The target is a bacterial ABM domain-containing protein.

Target sequence: MNNNIIEMLTFKIKKEVTEEKILKLSKAFEEALKREVNGFIKRSLSKDCIGNKWIELIWWDSMESASIALDKIPKTCEFKEYCSILEDDESPLIYLKEVTSV

Starting nanobody, numbered sequentially along the chain like the target: QVQLVESGGGSVQAGGSLRLSCAASGYTDDILAMAWFRQAPGKGDERVAVILIIMRQKNYADSVKGRFTISQDNAKNTVYLQMNSLKPEDTALYYCASKSSLRDLDNMDNWGQGTQVTVSS

The predicted pose of the binder on its target:
């Protein structure tokens, strides 16, 4: 069993937001993740093939790093701008322990 | 300092609705989460609903899911709790809390004085 922590969030974007817009903001947000938290490993942003939800996965080297991100990232302008184009949602922020990977 | 002032409590018949408000004032720029808690007579505190201010993500206790809705008005630094289909077991002192960190949302930084909600059968 490895020690990687996967942060998972699902969301919808506001109807008027273009895919070009979210990809631009997503890239800026990714740069903030790399800048602010040393334990960031990688990120995947995926779109539901059939529905209209987006799924964000972020790999952290530990739960401690993920917790530090909870303090630092919400205060960045990149995160605030990224969140401004999302619809309100009740999906929880979920932390998963990676059991196996290939 | 952050000051939290609740309003909107009162008495209502079972099946009724109430809307609670929590206005934040003072140094509010660092608030990342706001929550509603309740304490019923002889019970411990229960976190009823949480909203992550920037992410606009919401979470509810199982006992109120589907009946209560938390929302925010950032222009007024105010969060609301819309309580529908009220039951006698919802009778409690409801109080607002805020935190400048997303860690450990059961231990909040600031607390309001509370507003009483009484639901009669």
């Amino acid at each position: 069993m490895n020690n990687n922590i996967i942060e998972m969030l699902t969301f919808k974007i506001k109807k008027e937001v273009t895919e070009e817009k979210i990809l631009k903001l997503s890239k800026a947000f990714e740069e903030a993740l790399k800048r602010e938290v040393n334990g960031f490993i990688k990120r995947s942003l995926s779109k539901d093939c059939i529905g209209n939800k987006w799924i964000e996965l972020i790999w952290w080297d530990s739960m401690e790093s993920a917790s530090i991100a909870l303090d630092k990232i919400p205060k960045t302008c990149e995160f605030k701008e990224y969140c401004s184009i999302l619809e309100d949602d009740e999906s929880p922020l979920i932390y998963l322990k990676e059991v196996t990977s290939v | 300092q952050v000051q939290l002032v609740e309003s909107g409590g009162g008495s209502v018949q079972a099946g009724g609705s109430l809307r609670l408000s929590c206005a934040a004032s003072g140094y509010t720029d660092d608030i990342l989460a706001m929550a509603w808690f309740r304490q019923a007579p002889g019970k411990g505190d229960e976190r009823v609903a949480v909203i992550l201010i920037i992410m606009r993500q919401k979470n509810y206790a199982d006992s109120v899911k589907g009946r209560f809705t938390i929302s925010q008005d950032n222009a007024k630094n105010t969060v609301y709790l819309q309580m529908n289909s009220l039951k006698p077991e919802d009778t409690a002192l409801y109080y607002c809390a805020s935190k400048s960190s997303l860690r450990d949302l059961d231990n909040m930084d600031n607390w309001g004085q509370g507003t009483q909600v009484t639901v009669s059968s």

Every structure and every change in binding described here is a computational prediction, not an experimental observation.

## Trial 1: Positions 57, 101 and 103

Gln57Thr/Ser101Asn/Arg103Tyr ranks far worse than the starting nanobody, which remains the template. In the template's CDR3, Ser101 hydrogen-bonds to the target's helical Asp71, while Arg103 forms a salt bridge with Asp71 and a hydrogen bond to the target's Ser67 backbone. Gln57, in CDR2, only grazes the target. Tyrosine cannot preserve the charge pair, a plausible cost, but the variant has no reliable predicted placement to confirm this.

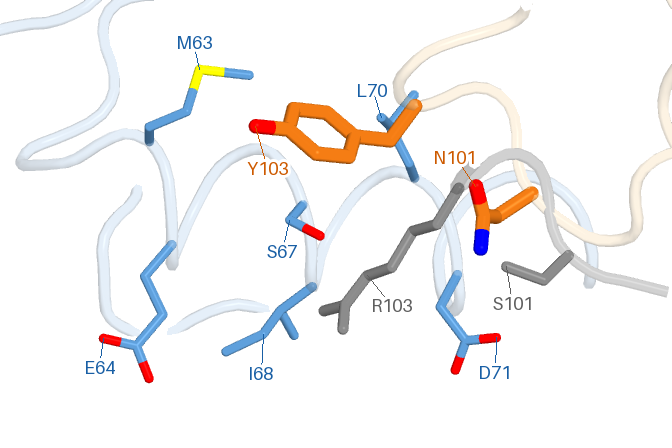
Arg103Tyr and Ser101Asn near target Glu64, Ser67 and Asp71, with old side chains gray, new ones orange and target residues blue. Here and below, any dashes link polar atoms that lie close in one sampled model; the text follows the consensus of the predictions, so the two can differ.

## Trial 2: Positions 54, 57 and 103

Ile54Trp/Gln57Asn/Arg103Leu is predicted to diminish binding, and the template stands. The binder's Ile54, in CDR2, nestles against a helical patch formed by the target's Pro74, Phe79, Lys80 and Cys83. Tryptophan may be too large there, and leucine at 103 gives up the salt bridge to target Asp71. The variant's position on the target is uncertain, so neither explanation can be checked.

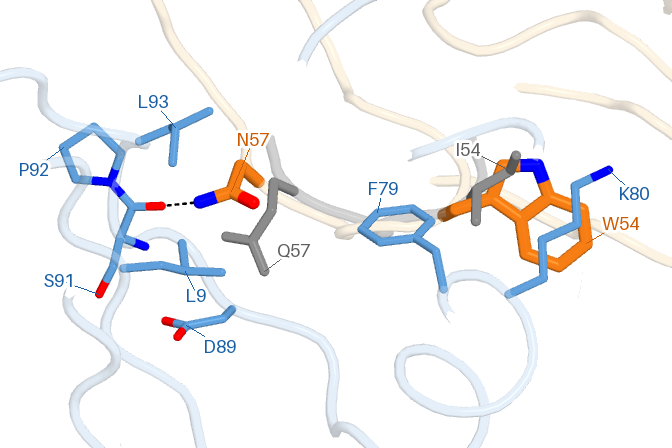
Ile54Trp and Gln57Asn, with target Leu9, Phe79, Lys80 and Asp89.

## Trial 3: Positions 32 and 101

Leu32Asn/Ser101Asp comes out far behind in the prediction and is dropped. In the template, Leu32 of CDR1 rests on the target's Pro74, and Ser101 hydrogen-bonds to its Asp71. An aspartate at 101 would face another negative charge, which suggests repulsion. With paired mutations and no dependable model of the complex, the loss cannot be assigned to either one.

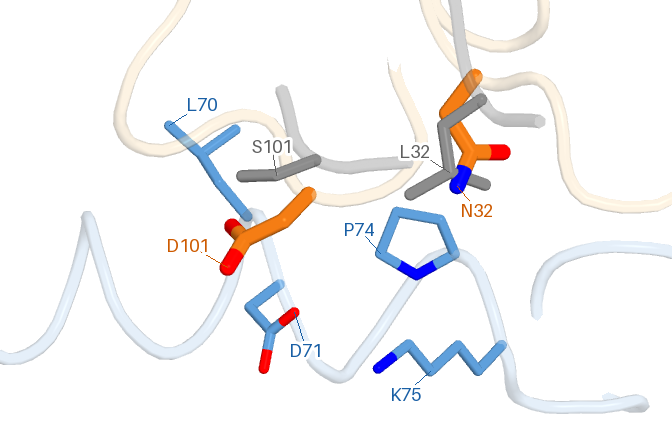
Leu32Asn and Ser101Asp beside target Leu70, Asp71, Pro74 and Lys75.

## Trial 4: Positions 56, 102 and 103

Arg56Gly/Leu102Phe/Arg103Ser is predicted to destabilize the complex severely, leaving the template unchanged. The binder's Arg56, in CDR2, forms a salt bridge with target Asp88 and hydrogen-bonds to the backbone of Cys83 and Leu86. In CDR3, Leu102 leans on target Leu70. The variant has no clear binding geometry, perhaps because it removes a positive anchor from both loops while adding bulk at 102.

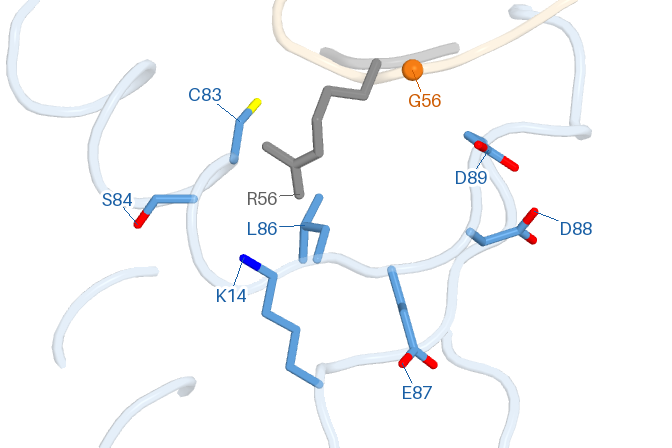
Arg56Gly among target Lys14, Cys83, Leu86 and Asp88.

## Trial 5: Positions 32, 101 and 103

Leu32Trp/Ser101Asn/Arg103Gln scores far below the template and is set aside. Glutamine at 103 can donate hydrogen bonds but lacks the charge that pairs with target Asp71. Asparagine alters the reach of position 101 toward that same aspartate, and tryptophan could crowd target Pro74. These remain inferences, since the prediction does not settle on a bound arrangement.

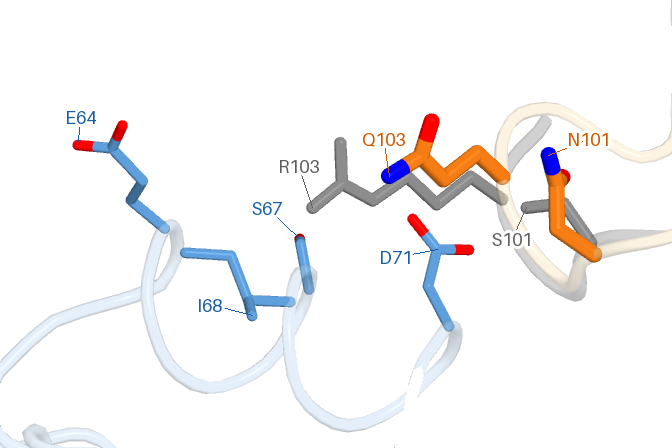
Arg103Gln and Ser101Asn laid onto the template's pose, near target Glu64, Ser67 and Asp71.

## Trial 6: Positions 54 and 99

Ile54Thr/Lys99Ser ranks about level with the template, which is retained. The binder's Thr54 still meets target Phe79, Lys80 and Cys83, though no longer Pro74, so the patch seems to tolerate a smaller branched residue. Position 99, in CDR3, has no consistent contact either way. Nearby, the binder's Arg56 moves away from the like-charged target Lys14 and trades its bonds to Cys83 and Leu86 for a main-chain hydrogen bond with Asp89.

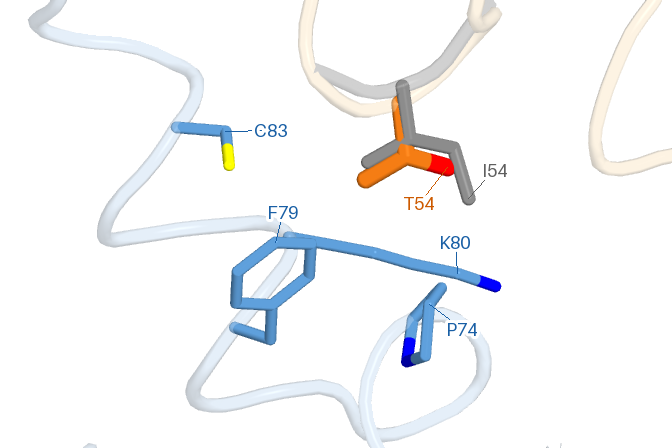
Ile54Thr against target Pro74, Phe79, Lys80 and Cys83.

## Trial 7: Position 57

Gln57Arg is predicted to boost binding and becomes the template. Where glutamine only brushed the surface, the binder's Arg57 lies against Leu9 of a target strand and Asp89 of a target loop, forming a salt bridge with Asp89 and a hydrogen bond to the Thr10 backbone. Arginine suits this mixed site, with a long aliphatic stem ending in a charged hydrogen-bond donor. The binder's Arg56 rearranges as in trial 6, where the result was neutral, so the new arginine's own contacts are the likelier source of the gain.

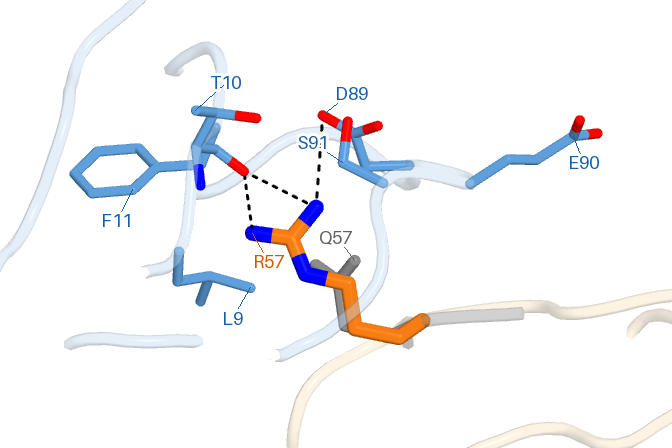
Gln57Arg with target Leu9, Thr10 and Asp89.

## Trial 8: Positions 55, 56 and 57

Met55Ile/Arg56Asn/Arg57Lys falls far behind in the prediction, so the Arg57 template stays. The template's Met55, in CDR2, touches target Phe79, and its adjacent arginines pair with target Asp88 and Asp89. Asparagine removes the charge at 56, while lysine keeps it at 57 but offers fewer hydrogen-bonding options. No trustworthy complex emerges to show which mutation matters most.

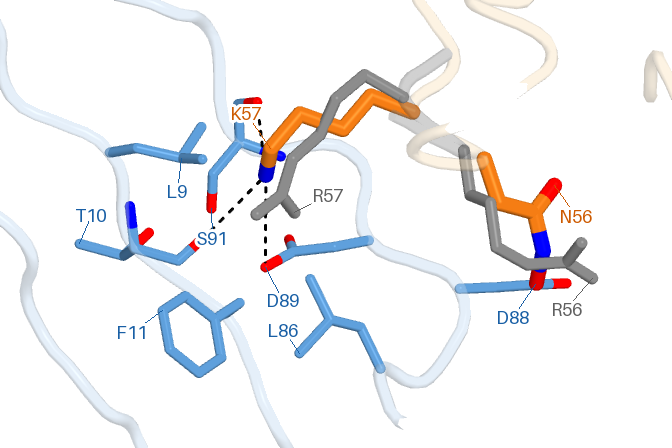
Arg57Lys and Arg56Asn near target Leu9, Thr10, Asp88 and Asp89.

## Trial 9: Position 57

Arg57Met scores below the template and is not kept. Methionine preserves the nonpolar contact with target Leu9 and reaches Pro92, but loses the Asp89 salt bridge and the Thr10 hydrogen bond. The binder's Arg56 swings back to the target's Cys83 and Leu86 backbone, releasing Asp89. A long hydrophobic chain apparently supplies only part of what arginine offers here.

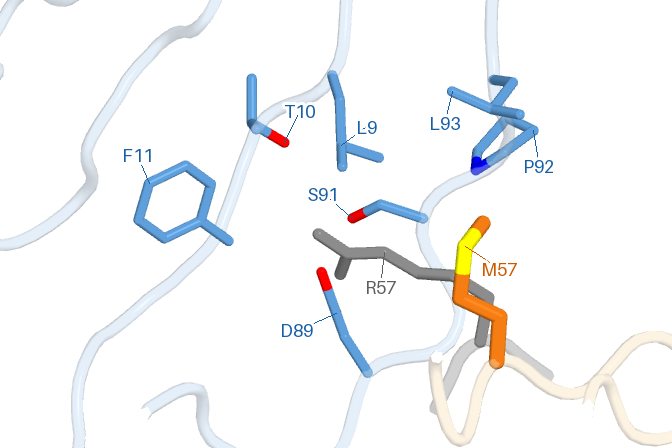
Arg57Met beside target Leu9, Thr10, Asp89 and Pro92.

## Trial 10: Positions 54, 55 and 56

Ile54Val/Met55Leu/Arg56Lys comes out ahead in the prediction, and all three mutations enter the template. The binder's Val54 keeps the contacts with target Phe79, Lys80 and Cys83, and Leu55 stays against Phe79. Lys56 loses the salt bridge to target Asp88 and sits near the like-charged Lys14, but gains hydrogen bonds to the backbone of Ser84 and Leu86 while holding its main-chain bond to Asp89. The binder's Arg57 adds a bond to the target's Glu87 backbone.

Lysine's ammonium group may suit the carbonyls where this target helix ends, although the credit belongs to the three mutations together.

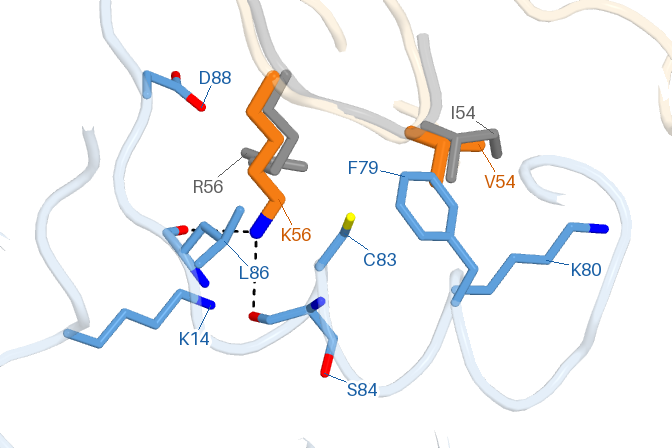
Arg56Lys and Ile54Val, with target Phe79, Cys83, Ser84, Leu86 and Asp88.

## Trial 11: Positions 55, 57 and 102

Leu55Pro/Arg57Asn/Leu102Phe is predicted to diminish binding sharply and is discarded. Proline could distort CDR2 where Leu55 meets target Phe79, asparagine lacks the reach and charge of Arg57, and phenylalanine may fit poorly against target Leu70. The modelled placement is too uncertain to separate these possibilities.

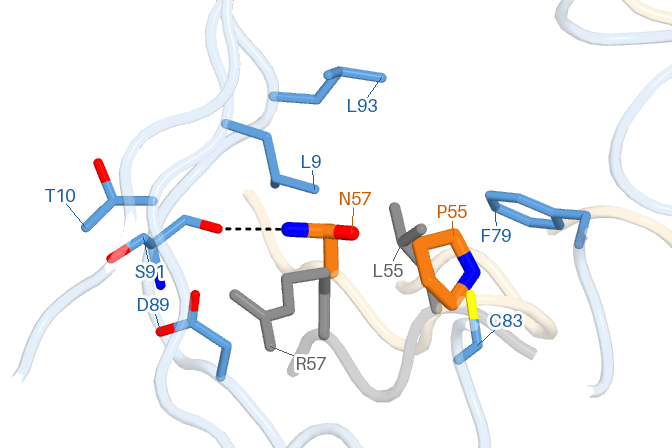
Arg57Asn and Leu55Pro near target Leu9, Thr10, Phe79 and Asp89.

## Trial 12: Position 58

Lys58Tyr ranks worse, and the template keeps its lysine. In the current template, this CDR2 residue forms a salt bridge with target Asp88 and a main-chain hydrogen bond with Asp89. Tyrosine retains the main-chain bond and spreads across Asp88, Asp89 and Glu90, while the binder's Lys65 gains a salt bridge to target Glu90. These additions evidently do not compensate, suggesting that the acidic loop prefers a positive charge at 58 to an aromatic ring.

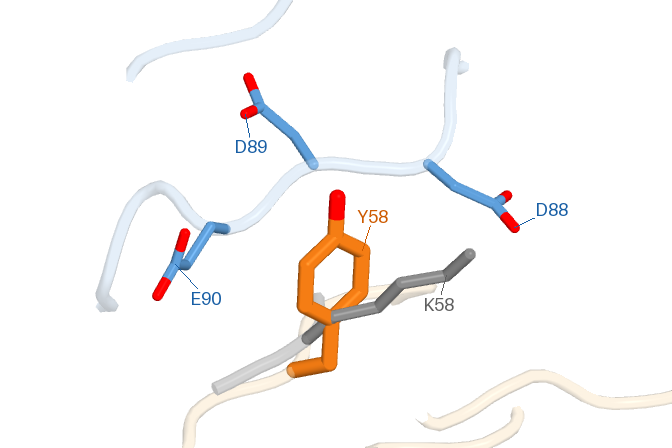
Lys58Tyr alongside target Asp88, Asp89 and Glu90.

## Trial 13: Position 57

Arg57Gln, a return to the original residue, is predicted to destabilize the complex greatly and is rejected. Glutamine hydrogen-bonds to the target's Ser91 backbone but gives up arginine's interactions with Thr10, Glu87 and Asp89. The binder's Lys56 also loses its bonds to target Ser84 and Leu86, and a new bond from Arg103 to the target's Ser67 backbone does not make up for it. Arg57 thus appears to support its neighbor as well as making its own contacts.

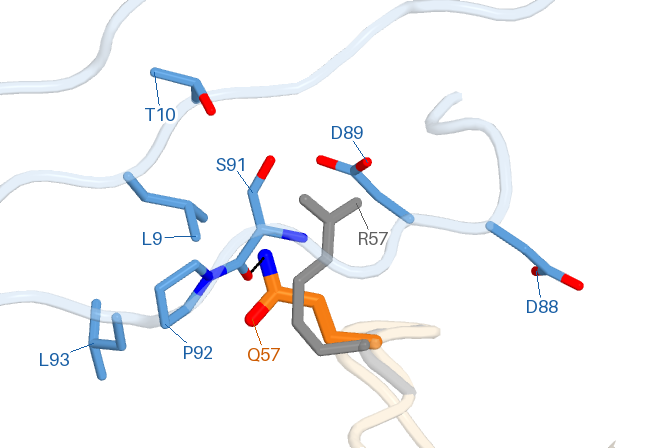
Arg57Gln among target Leu9, Thr10, Asp89 and Ser91.

## Trial 14: Position 100

Ser100Glu leaves predicted binding essentially unchanged, and the template carries on without it. Either side chain at this CDR3 position only skims the target's Lys75, and the glutamate forms no salt bridge with it. The binder's Arg103 exchanges its contact with target Leu70 for a bond to the Ser67 backbone. A complementary charge seems to offer little from this far out.

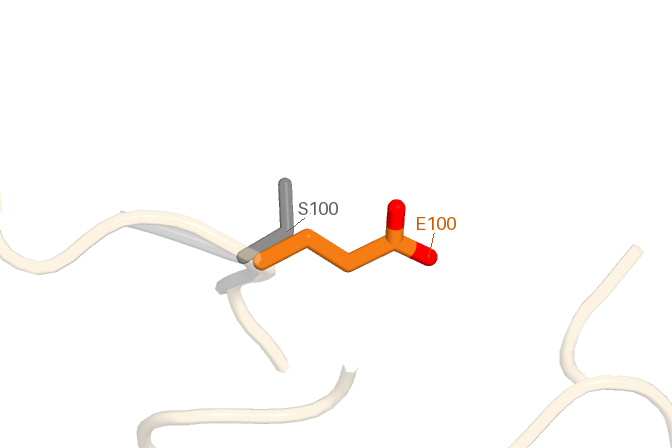
Ser100Glu, with no target residue close enough to be drawn.

## Trial 15: Positions 55, 100 and 101

Leu55Ile/Ser100Ile/Ser101Leu scores far below the template and goes no further. The binder's Ile55 still touches target Phe79 and Ile100 stays peripheral, but Leu101 now presses a nonpolar side chain against target Asp71 in place of a hydrogen bond. Arg57 also loses its salt bridge to target Asp89, and its backbone partner switches from Glu87 to Ser91. Covering a carboxylate without bonding to it is a plausible penalty, though it is not tested alone.

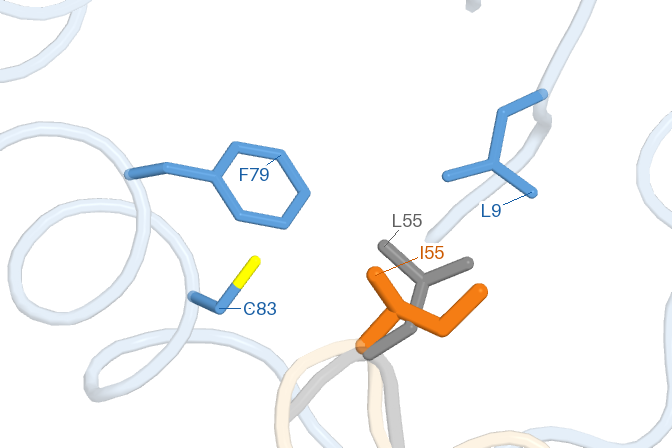
Leu55Ile with target Leu9, Phe79 and Cys83.

## Trial 16: Positions 32 and 101

Leu32Asn/Ser101Thr is predicted to stabilize the complex and becomes the new template. The binder's Asn32 stays against target Pro74 and adds a hydrogen bond to its backbone. Thr101 keeps the hydroxyl bond to target Asp71 and fits more closely against it. In CDR2, Lys56 settles onto target Leu86 and Glu87, while Arg57 switches from Glu87 to Ser91 and loses its Asp89 salt bridge, and Lys58 eases off Asp88.

Neither mutation is isolated, but Asn32 also appeared in trial 3, which points to Asp101 as the likelier problem there. The shared changes at Arg57 likewise seem insufficient to explain trial 15.

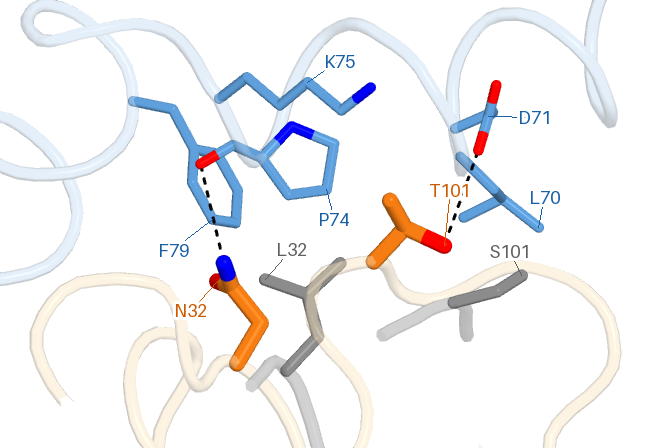
Leu32Asn and Ser101Thr at target Leu70, Asp71 and Pro74.

## Trial 17: Positions 32, 54 and 56

Asn32Leu/Val54Ser/Lys56Gly ranks far worse, and the template is kept. Leucine cannot make Asn32's hydrogen bond to target Pro74, serine offers little nonpolar surface to Phe79 and Cys83, and glycine removes the side chain that bonds to the target backbone at Cys83, Ser84 and Leu86. The variant cannot be placed with any certainty, and the individual costs are unknown.

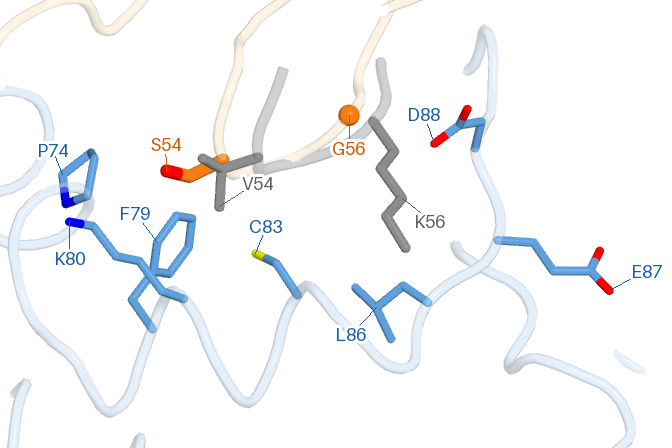
Lys56Gly and Val54Ser near target Phe79, Cys83, Leu86 and Asp88.

## What the predictions favor

The best design is the template from trial 16, which carries Leu32Asn/Ile54Val/Met55Leu/Arg56Lys/Gln57Arg/Ser101Thr. It ranks far better than the starting nanobody, and its interface is predicted with confidence.

Final sequence: QVQLVESGGGSVQAGGSLRLSCAASGYTDDINAMAWFRQAPGKGDERVAVILIVLKRKNYADSVKGRFTISQDNAKNTVYLQMNSLKPEDTALYYCASKSTLRDLDNMDNWGQGTQVTVSS

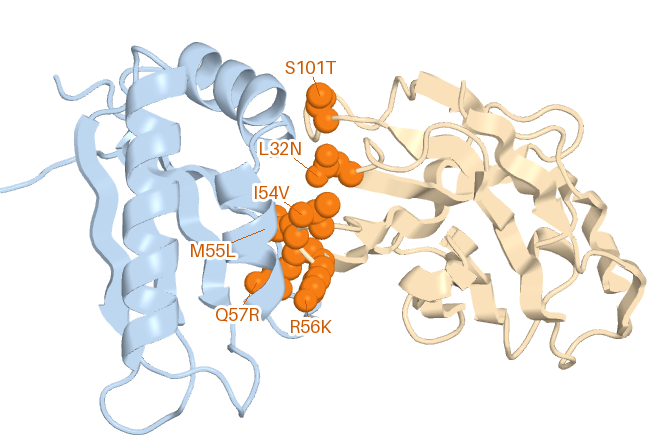
The final complex, with the target pale blue, the binder pale orange and side chains that differ from the start as orange spheres.

The predictions favor a positively charged CDR2 along the target's acidic loop. Arginine at binder position 57 has the clearest support, outranking glutamine and methionine in single mutations. In the final model it lies against target Leu9 and Asp89 and bonds to the Thr10 and Ser91 backbone, so reach and hydrogen bonding may matter as much as a salt bridge. Lysine suits 56, where it meets the target backbone, and is preferred to tyrosine at 58. Both positions also pair main chain to main chain with target Asp89.

The target's helices favor modest side chains: valine at binder position 54 and leucine at 55 against Phe79, asparagine at 32 on Pro74, and leucine at 102 against Leu70 and Pro74. Target Asp71 is well served by a small hydroxyl residue at 101. The binder's Arg103 rests beside it, forming a salt bridge with target Glu64 in the final model. Binder positions 99 and 100 appear to contribute little.

The predictions argue against acidic or purely nonpolar residues at 101, uncharged replacements at 56 through 58 or at 103, and large aromatics at 32, 54 or 102. Apart from positions 57 and 58, these cautions rest on combined mutations and are correspondingly less certain.